# Binding the helical face of cytochrome c oxidase assembly factor 6

## The starting design and how it sat

The target was cytochrome c oxidase assembly factor 6, a protein that helps build the last enzyme of the respiratory chain. The chain used here may be one domain of it. No binding was measured in this work: structures and effects on binding alike were computational predictions.

Target sequence: MTDKPSFPNAESRKLCWAARDDYFKCLNNNSGDETKCAQKRQGFDEHCSKTWVKYFIRRRDFLKYKDEVQEKGFIPTEDEEKT

The binder was a small helical protein of 94 residues.

Starting design: SLKMKEFIEKVIELLEELKKKQSGEAKEVIQFYINDLRNLDFSDESKKFIAKFIAADIAMLLKDEYEDDPEEAKEIIEDFKKKLEKILKEYENQ

Predicted structure:
Amino acid sequence: MTDKPSFPNAESRKLCWAARDDYFKCLNNNSGDETKCAQKRQGFDEHCSKTWVKYFIRRRDFLKYKDEVQEKGFIPTEDEEKT
Amino acid sequence: SLKMKEFIEKVIELLEELKKKQSGEAKEVIQFYINDLRNLDFSDESKKFIAKFIAADIAMLLKDEYEDDPEEAKEIIEDFKKKLEKILKEYENQ
């Protein structure tokens, strides 16, 4: 009762990962415009818990900032705290 | 650099200890942060950025996981942040 795994089986995890990838591919193809990717976002929300959705979105932001620091040689001081 | 790799390993160790105290989704998400830190390449300038991001994300994760017991969440988050800041200060002066 105290342990609640994220996914009941490997298939449900694969569905979550696939829906994530579809949503992020849509965002990449549309310059991050979430309104053009609402249908893919719905799939992401359907197959993944809120916790995983939040993590994956924040991870995408983290990787973007990491790449900017590496390319520009300094850390941006004005950040996106809301994502 | 060697100092950056040491910093990353210390943060991973802290996350491993936190993970042991958690269950369910929180435990699995923390493992993903560990995987990211282990597998990504970070510049030497990234220590403060990493610490800031991890602290914010762990706080958000634990607040959601412990919605029914916000005082326990606060205690765990404050302890984690204190330990993370200690690690950051250890490596900022080198």
């Amino acid at each position: 009762m105290t342990d609640k795994p994220s996914f009941p089986n490997a298939e449900s995890r694969k569905l979550c990962w696939a829906a994530r990838d579809d949503y992020f591919k849509c965002l990449n193809n549309n310059s991050g415009d979430e309104t053009k990717c609402a249908q893919k976002r719905q799939g992401f929300d359907e197959h993944c818990s809120k916790t995983w959705v939040k993590y994956f979105i924040r991870r995408r932001d983290f990787l973007k900032y990491k790449d900017e620091v590496q390319e520009k040689g300094f850390i941006p001081t004005e950040d996106e705290e809301k994502t | 650099s060697l100092k950056m790799k040491e910093f990353i390993e210390k943060v991973i160790e802290l996350l491993e200890e936190l993970k042991k105290k958690q269950s369910g989704e929180a435990k699995e998400v923390i493992q993903f942060y560990i995987n990211d830190l282990r597998n990504l390449d970070f510049s030497d300038e990234s220590k403060k950025f990493i610490a800031k991001f991890i602290a914010a994300d762990i706080a958000m994760l634990l607040k959601d996981e412990y919605e029914d017991d916000p005082e326990e969440a606060k205690e765990i988050i404050e302890d984690f942040k204190k330990k993370l800041e200690k690690i950051l200060k250890e490596y900022e002066n080198q």

In its modelled pose, the binder laid two helices and the loop between them against the target. Helix 2 began at the target's N-terminal loop, where Glu25 hydrogen-bonded to the target's Ser49 and Thr51 and Glu28 to its Ser6. Further along, Val29, Phe32 and Tyr33 packed among the target's aromatic residues, chiefly Trp52 and Tyr55, and Asp36 formed a salt bridge with the target's Arg59.

The loop placed Leu40, Asp41 and Phe42 beside the target's Phe62, Leu63 and Lys66. Helix 3 returned across the target with Phe49 and Phe53 on Phe62, Asp57 paired with Arg58, and Asp64 paired with Lys54. This design was the first baseline.

## Acidic residues on helices 2 and 3

Round 1 made two swaps: tyrosine in place of Glu25 and arginine in place of Lys52. In this double variant, the bond with the target was predicted to be much weaker than in the baseline, which stayed as it was. Glu25 had packed on the target's Ser6 and Thr51 as well as hydrogen-bonding there, while Lys52 on helix 3 only came near the target's Asp79. The model gave no reliable placement for the variant, so its contacts could not be read. Tyrosine is bulkier than glutamate and carries no charge, which may have suited this polar corner poorly, but the two swaps were not separated.

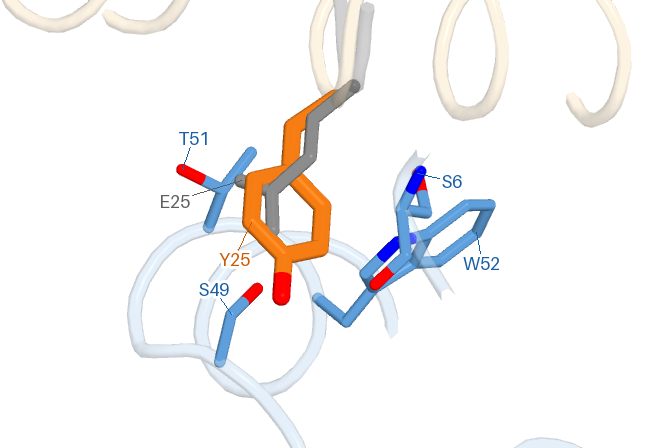
Tyrosine in place of Glu25, laid onto the earlier design's pose, with the old side chain gray, the new one orange and the target's Ser6, Ser49, Thr51 and Trp52 blue. Each close-up shows one of several predicted models, with close polar atoms joined by dashes; some don't hold up in repeat predictions, and the text doesn't count them.

Round 2 put isoleucine in place of Asp36 and glycine in place of Leu40. With this pair, the binder was predicted to bind the target far less avidly, and the baseline was kept. Asp36, near the end of helix 2, had hydrogen-bonded to the target's Tyr55 and paired with its Arg59; Leu40, in the loop, had packed on its Leu63. No trustworthy interface was predicted afterwards. Isoleucine cannot offer Arg59 a negative charge, and glycine has no side chain to pack, so either swap could have done harm.

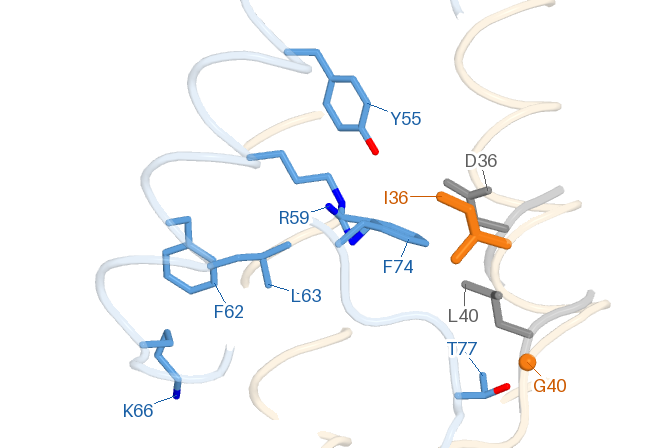
Isoleucine in place of Asp36 and glycine in place of Leu40, near the target's Tyr55, Arg59, Phe62, Leu63, Lys66, Phe74 and Thr77.

Round 3 made a single swap, tryptophan in place of Asp64. By prediction, it made the binder greatly inferior to the baseline, which did not change. Asp64 sat on helix 3 and formed a salt bridge with the target's Lys54. The variant's pose was too uncertain to show what tryptophan did instead. The likely cost was the lost negative charge beside a lysine, and here no second swap shared the blame.

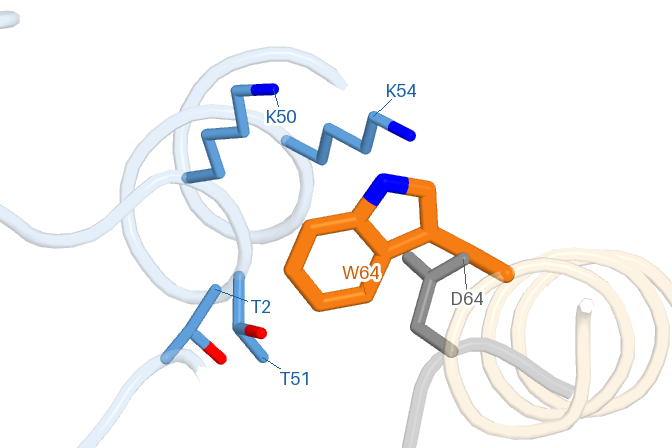
Tryptophan in place of Asp64, with the target's Thr2, Lys50, Thr51 and Lys54 drawn.

## Phe32 and the aromatic pocket

Round 4 combined leucine in place of Phe32 with leucine in place of Ala56. The predicted bond with the target was weaker than in the baseline, so neither swap was carried forward. Phe32, in the middle of helix 2, had packed on four aromatic residues of the target: Trp17, Trp52, Tyr55 and Phe56. Leu32 kept only Trp52 and Tyr55. Position 56, on helix 3, stayed at the fringe of the target's Arg58 before and after. The smaller, non-aromatic side chain at position 32 probably filled the pocket less well, though the pair was not taken apart.

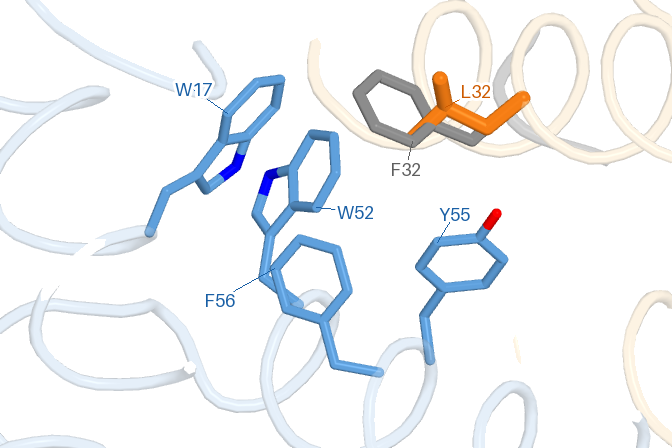
Leucine in place of Phe32, facing the target's Trp17, Trp52, Tyr55 and Phe56.

Round 5 paired leucine in place of Phe32 with tryptophan in place of Asp64. The binder was expected to hold the target far less avidly than the baseline, which remained in place. No dependable pose emerged, so the fate of the aromatic packing and of the salt bridge to the target's Lys54 could not be followed. The size of the drop matched that of the Asp64 swap on its own, which suggests that losing this acid again weighed heavily.

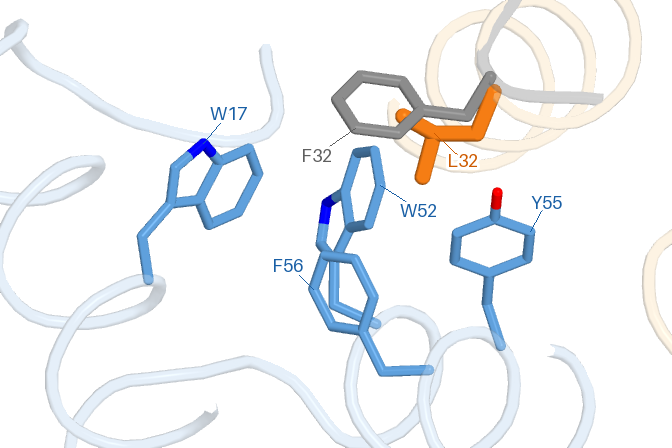
Leucine in place of Phe32, laid onto the earlier design's pose, with the target's Trp17, Trp52, Tyr55 and Phe56.

Round 6 kept leucine in place of Phe32 as one swap and added tyrosine in place of Glu45. Together they presumably made the binder inferior to the baseline, which was retained. Glu45, in the loop before helix 3, had been only marginally close to the target's Ile75. Tyr45 gained plenty: its side chain hydrogen-bonded to the backbone of the target's Phe62 and packed on Phe62, Tyr65 and Lys66. But the whole pose shifted. Leu32 again missed Trp17 and Phe56, Glu28 and Val29 no longer packed on Trp52, and Asp36 no longer packed on Arg59. The new contacts apparently did not repay those losses on helix 2.

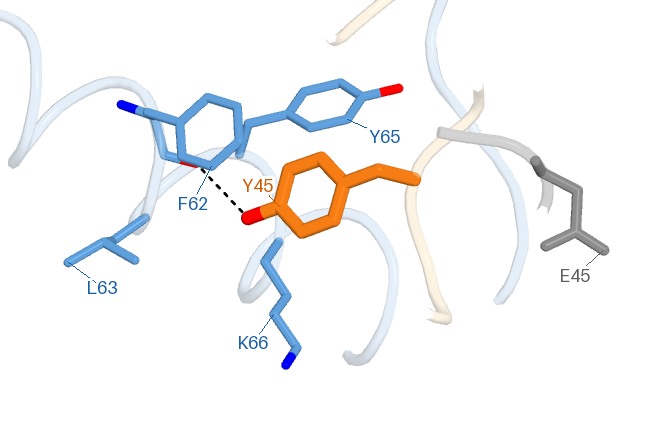
Tyrosine in place of Glu45, with the old binder laid onto the new pose and the target's Phe62, Leu63, Tyr65 and Lys66 drawn.

Round 7 returned to two acids of helix 2, with alanine in place of Glu25 and leucine in place of Asp36. In this variant, the bond with the target was predicted to be much weaker than in the baseline, and nothing was carried forward. Glu25 had served the target's Ser49 and Thr51, and Asp36 its Tyr55 and Arg59. The variant's interface could not be modelled with confidence. Both replacements are nonpolar and can make neither the hydrogen bonds nor the salt bridge, a plausible reason for the drop, with the shares of each unknown.

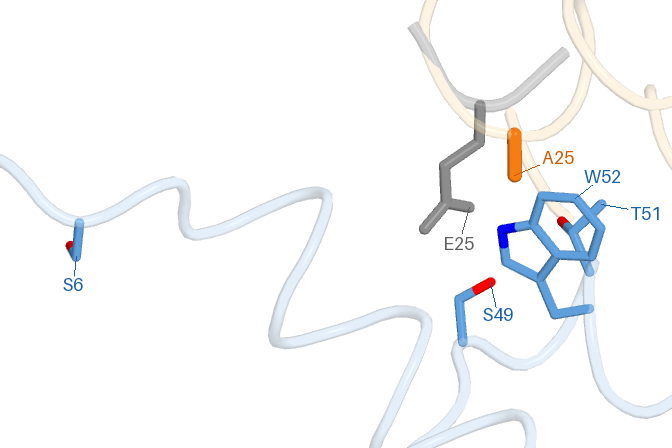
Alanine in place of Glu25, near the target's Ser6, Ser49, Thr51 and Trp52.

## The loop at position 41

Round 8 made one swap, asparagine in place of Asp41. The binder may well have bound the target just as before, by prediction, and the baseline was left alone. Residue 41 lies in the loop between helices 2 and 3, where its backbone, not its side chain, hydrogen-bonded to the target's Lys66. That bond was still there with asparagine. A contact made by the backbone would be expected to tolerate such a change of side chain.

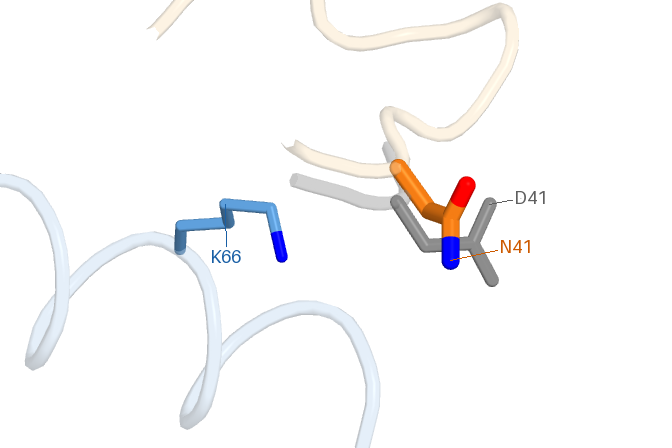
Asparagine in place of Asp41, beside the target's Lys66.

Round 9 put isoleucine in place of Asp41 and serine in place of Met60. The pair presumably made the binder superior to the baseline, and both swaps were carried forward. The backbone of Ile41 hydrogen-bonded to the target's Gln70 as well as Lys66, and neighbouring Leu40 now also packed on Phe62. On helix 3, Met60 had packed on the target's Lys54 and Arg58; Ser60 hydrogen-bonded to Lys54 instead. The added contacts fit the predicted gain, but it could not be assigned to either swap.

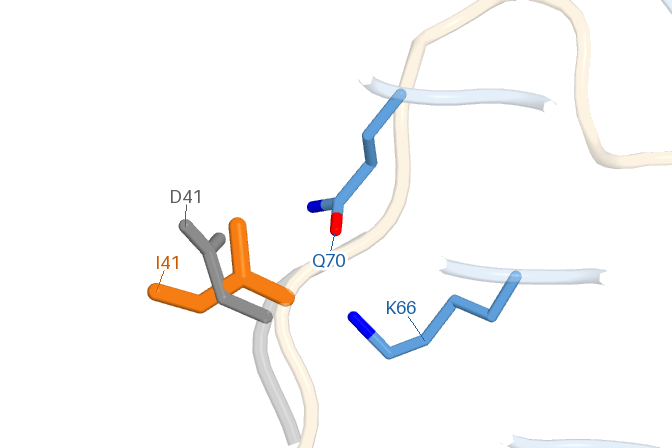
Isoleucine in place of Asp41, with the target's Lys66 and Gln70.

## Helix 3 beside Arg58 and Lys54

Round 10 tested phenylalanine in place of Asp57. The bond with the target was predicted to be weaker than in the baseline, so Asp57 was kept. This residue, on helix 3, had packed on the target's Arg58 and formed a salt bridge with it. Phe57 packed on Arg58 and Tyr55, but the salt bridge was gone, and so was the packing of Glu28 on Trp52 and of Leu40 on Phe62. The large aromatic ring perhaps made its new contacts at the expense of others nearby.

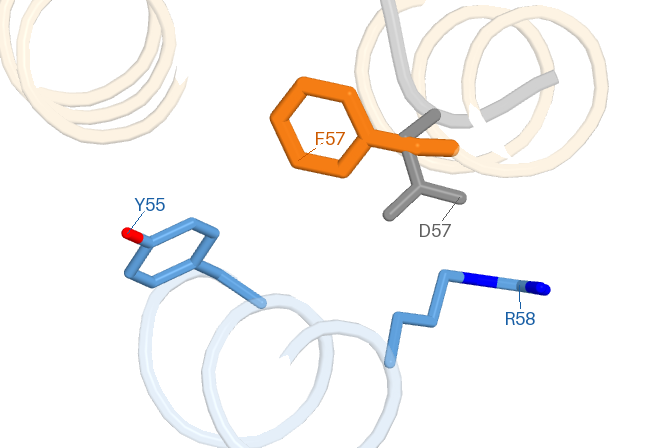
Phenylalanine in place of Asp57, with the target's Tyr55 and Arg58.

Round 11 made two swaps on helix 3: aspartate in place of Lys52 and arginine in place of Ser60. With them, the binder was predicted to bind the target far less avidly, and the baseline stood. Lys52 had no lasting contact with the target, whereas Ser60 had hydrogen-bonded to its Lys54. The variant's pose could not be trusted. Arginine would have brought a positive charge close to Lys54 and Arg58, where repulsion is a reasonable suspicion, though the charge reversal at position 52 came along with it.

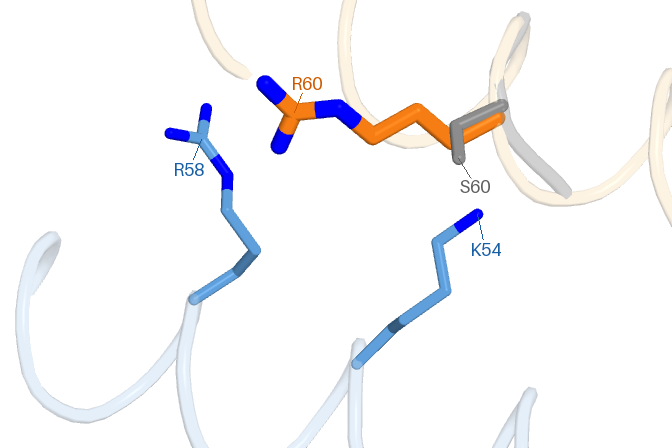
Arginine in place of Ser60, laid onto the earlier design's pose, near the target's Lys54 and Arg58.

## Leu40 and Phe53 around Phe62

Round 12 exchanged one loop residue, with methionine in place of Leu40. In terms of binding the target, this presumably left the binder on par with the baseline, which was not replaced. Leu40 had packed on the target's Phe62, Leu63 and Lys66, and Met40 packed on the same three. The two side chains are both nonpolar and similar in size, which probably explains the even result.

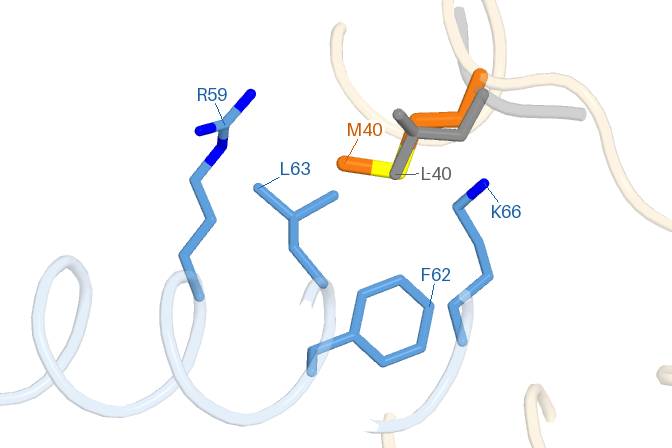
Methionine in place of Leu40, among the target's Arg59, Phe62, Leu63 and Lys66.

Round 13 placed tryptophan in place of Phe53. The predicted bond with the target was stronger than in the baseline, and Trp53 was carried forward. Position 53 lies on helix 3, where phenylalanine had packed on the target's Arg58 and Phe62. Tryptophan kept Phe62 but not Arg58. Elsewhere, Glu25 no longer packed on Trp52, nor Leu40 on Phe62 and Lys66. The contacts therefore do not explain the gain; a larger aromatic surface against Phe62 is only a possible reason.

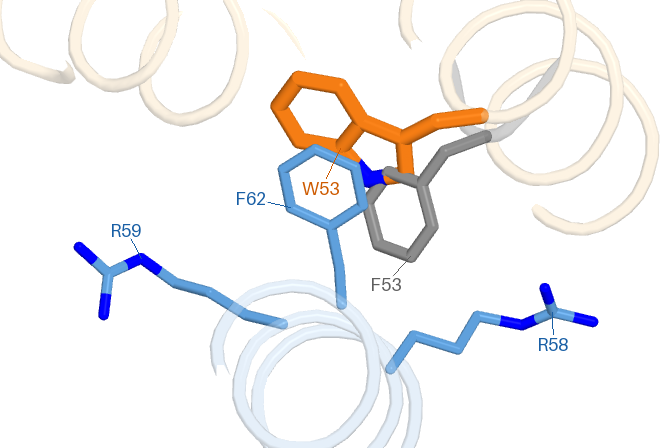
Tryptophan in place of Phe53, with the target's Arg58, Arg59 and Phe62.

## Helix 2 revisited, with partners on helix 3

Round 14 made two conservative swaps on helix 2, tyrosine in place of Phe32 and glutamate in place of Asp36. The binder was expected to hold the target far less avidly than the baseline, and both were dropped. Phe32 had packed on the target's Trp17, Trp52 and Tyr55, and Asp36 had kept its bonds to Tyr55 and Arg59. No firm pose was available for comparison. Tyrosine adds a polar group to a ring in aromatic surroundings, and glutamate keeps the charge on a longer side chain; either change might have mattered.

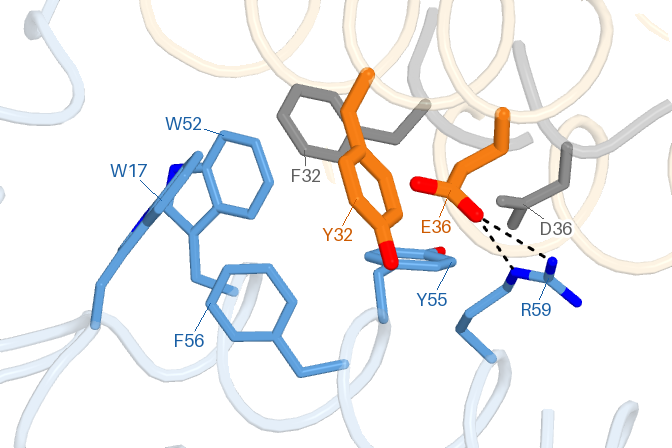
Tyrosine in place of Phe32 and glutamate in place of Asp36, near the target's Trp17, Trp52, Tyr55, Phe56 and Arg59.

Round 15 put serine in place of Glu25 and phenylalanine back in place of Trp53. Together they presumably made the binder greatly inferior to the baseline, which was kept. Ser25 packed only on the target's Thr51, without the hydrogen bonds to Ser49 and Thr51 or the packing on Ser6. Phe53 recovered its packing on Arg58, Leu40 touched Lys66 again, and Phe49 gained Phe62. Since Phe53 had belonged to an earlier baseline that trailed by less, much of this drop probably came from shortening the residue at position 25.

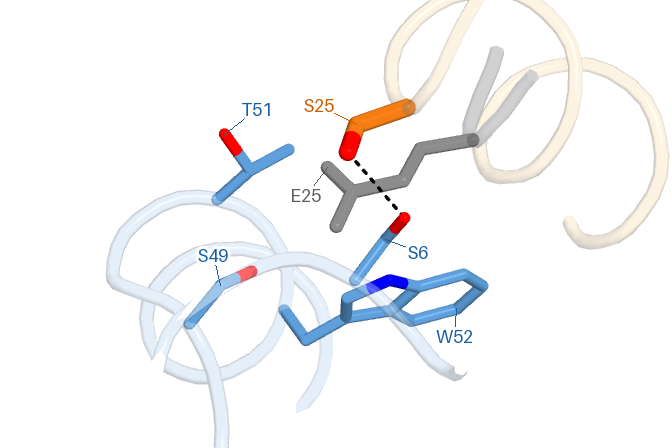
Serine in place of Glu25, with the target's Ser6, Ser49, Thr51 and Trp52.

Round 16 combined glutamine in place of Lys27 with tryptophan in place of Asp64. In this variant, the bond with the target was predicted to be much weaker than in the baseline, and neither swap was kept. Position 27, on helix 2, had no steady contact with the target before or after. This time Trp64 could be seen packing on the target's Lys50, Thr51 and Lys54, and Phe49 gained Phe62. Even so, the salt bridge to Lys54 was gone, and packing apparently could not stand in for the lost charge.

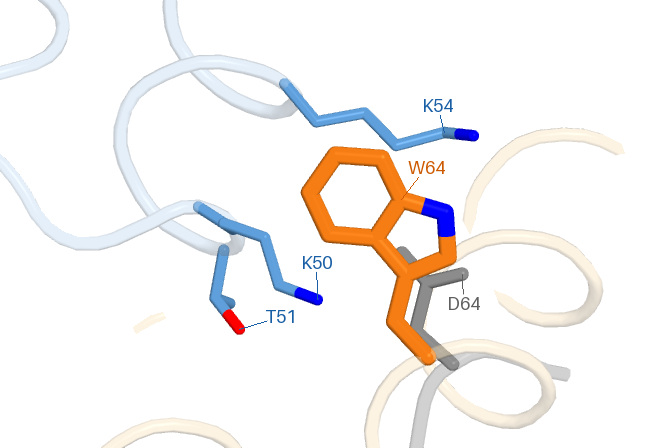
Tryptophan in place of Asp64, against the target's Lys50, Thr51 and Lys54.

## The loop at position 44 and helix 3 at position 57

Round 17 put proline in place of Asp44 and glycine in place of Asp57. With this pair, the binder may well have bound the target more avidly, by prediction, and both swaps were carried forward. Position 44, in the loop, had no steady contact with the target either way. Gly57 was left with only a marginal contact to Arg58, so the salt bridge was lost, as was the hydrogen bond from Ser60 to Lys54. In return, the backbone of Glu25 bonded to that of the target's Lys4, Glu25 packed on Trp52, and Phe49 packed on Phe62. These mixed changes do not settle where the gain came from, and the swaps were not tested apart.

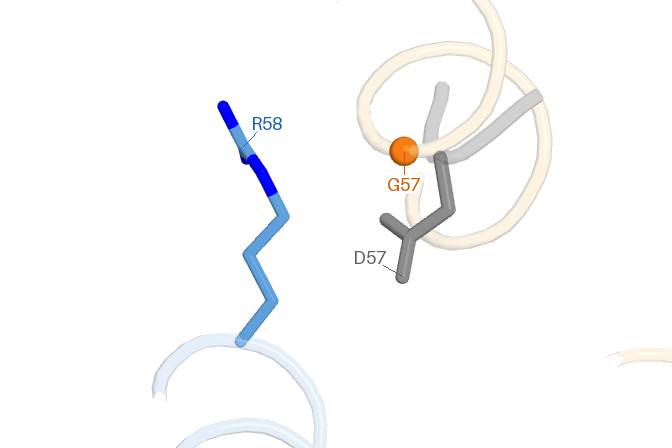
Glycine in place of Asp57, with the target's Arg58.

## The best design

The best design overall was the one from round 17. It carried Ile41, Pro44, Trp53, Gly57 and Ser60, and was predicted to bind far better than the starting design, in a pose modelled with confidence.

Final design: SLKMKEFIEKVIELLEELKKKQSGEAKEVIQFYINDLRNLIFSPESKKFIAKWIAAGIASLLKDEYEDDPEEAKEIIEDFKKKLEKILKEYENQ

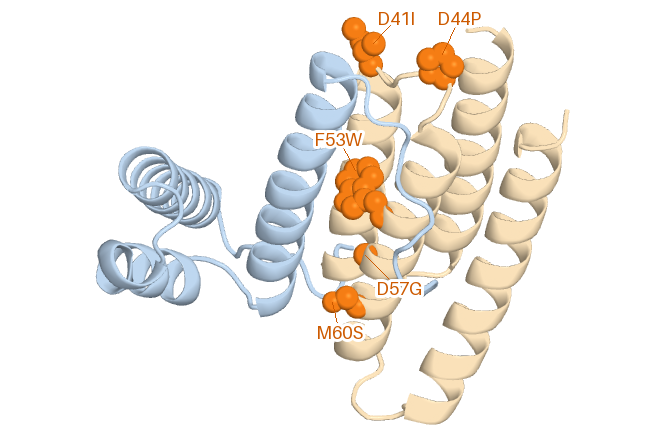
The whole final complex, with the target pale blue, the binder pale orange and the side chains that differ from the start shown as orange spheres.

## What this target wants from a binder

The predictions favored keeping an acid wherever helix 2 or helix 3 met the target's polar or basic groups at positions 25, 36 and 64. The case was clearest for Asp64, opposite the target's Lys54: tryptophan failed there alone and in company. At position 25, tyrosine, alanine and serine all came with large predicted losses, though always beside another swap. At position 36, isoleucine, leucine and even glutamate did too, with the same caveat, so aspartate was the safest choice opposite Arg59.

Between these acids, the target's Trp17, Trp52 and Tyr55 favored phenylalanine at position 32; leucine and tyrosine both fell short, again in combinations. Around the target's Phe62, tryptophan was preferred to phenylalanine at position 53, and leucine and methionine served equally at position 40. Position 41 held the target through its backbone and took aspartate or asparagine alike, while isoleucine did well together with Ser60.

Not every charge pair was essential. Asp57 could give way to glycine when Pro44 came with it, but not to phenylalanine. The predictions advised against trading acids for bulk beside the target's lysines and arginines, and gave reason for caution about adding positive charge at position 60. They also showed that a new contact, such as that of Tyr45, was no guarantee of a better binder if the rest of the interface shifted.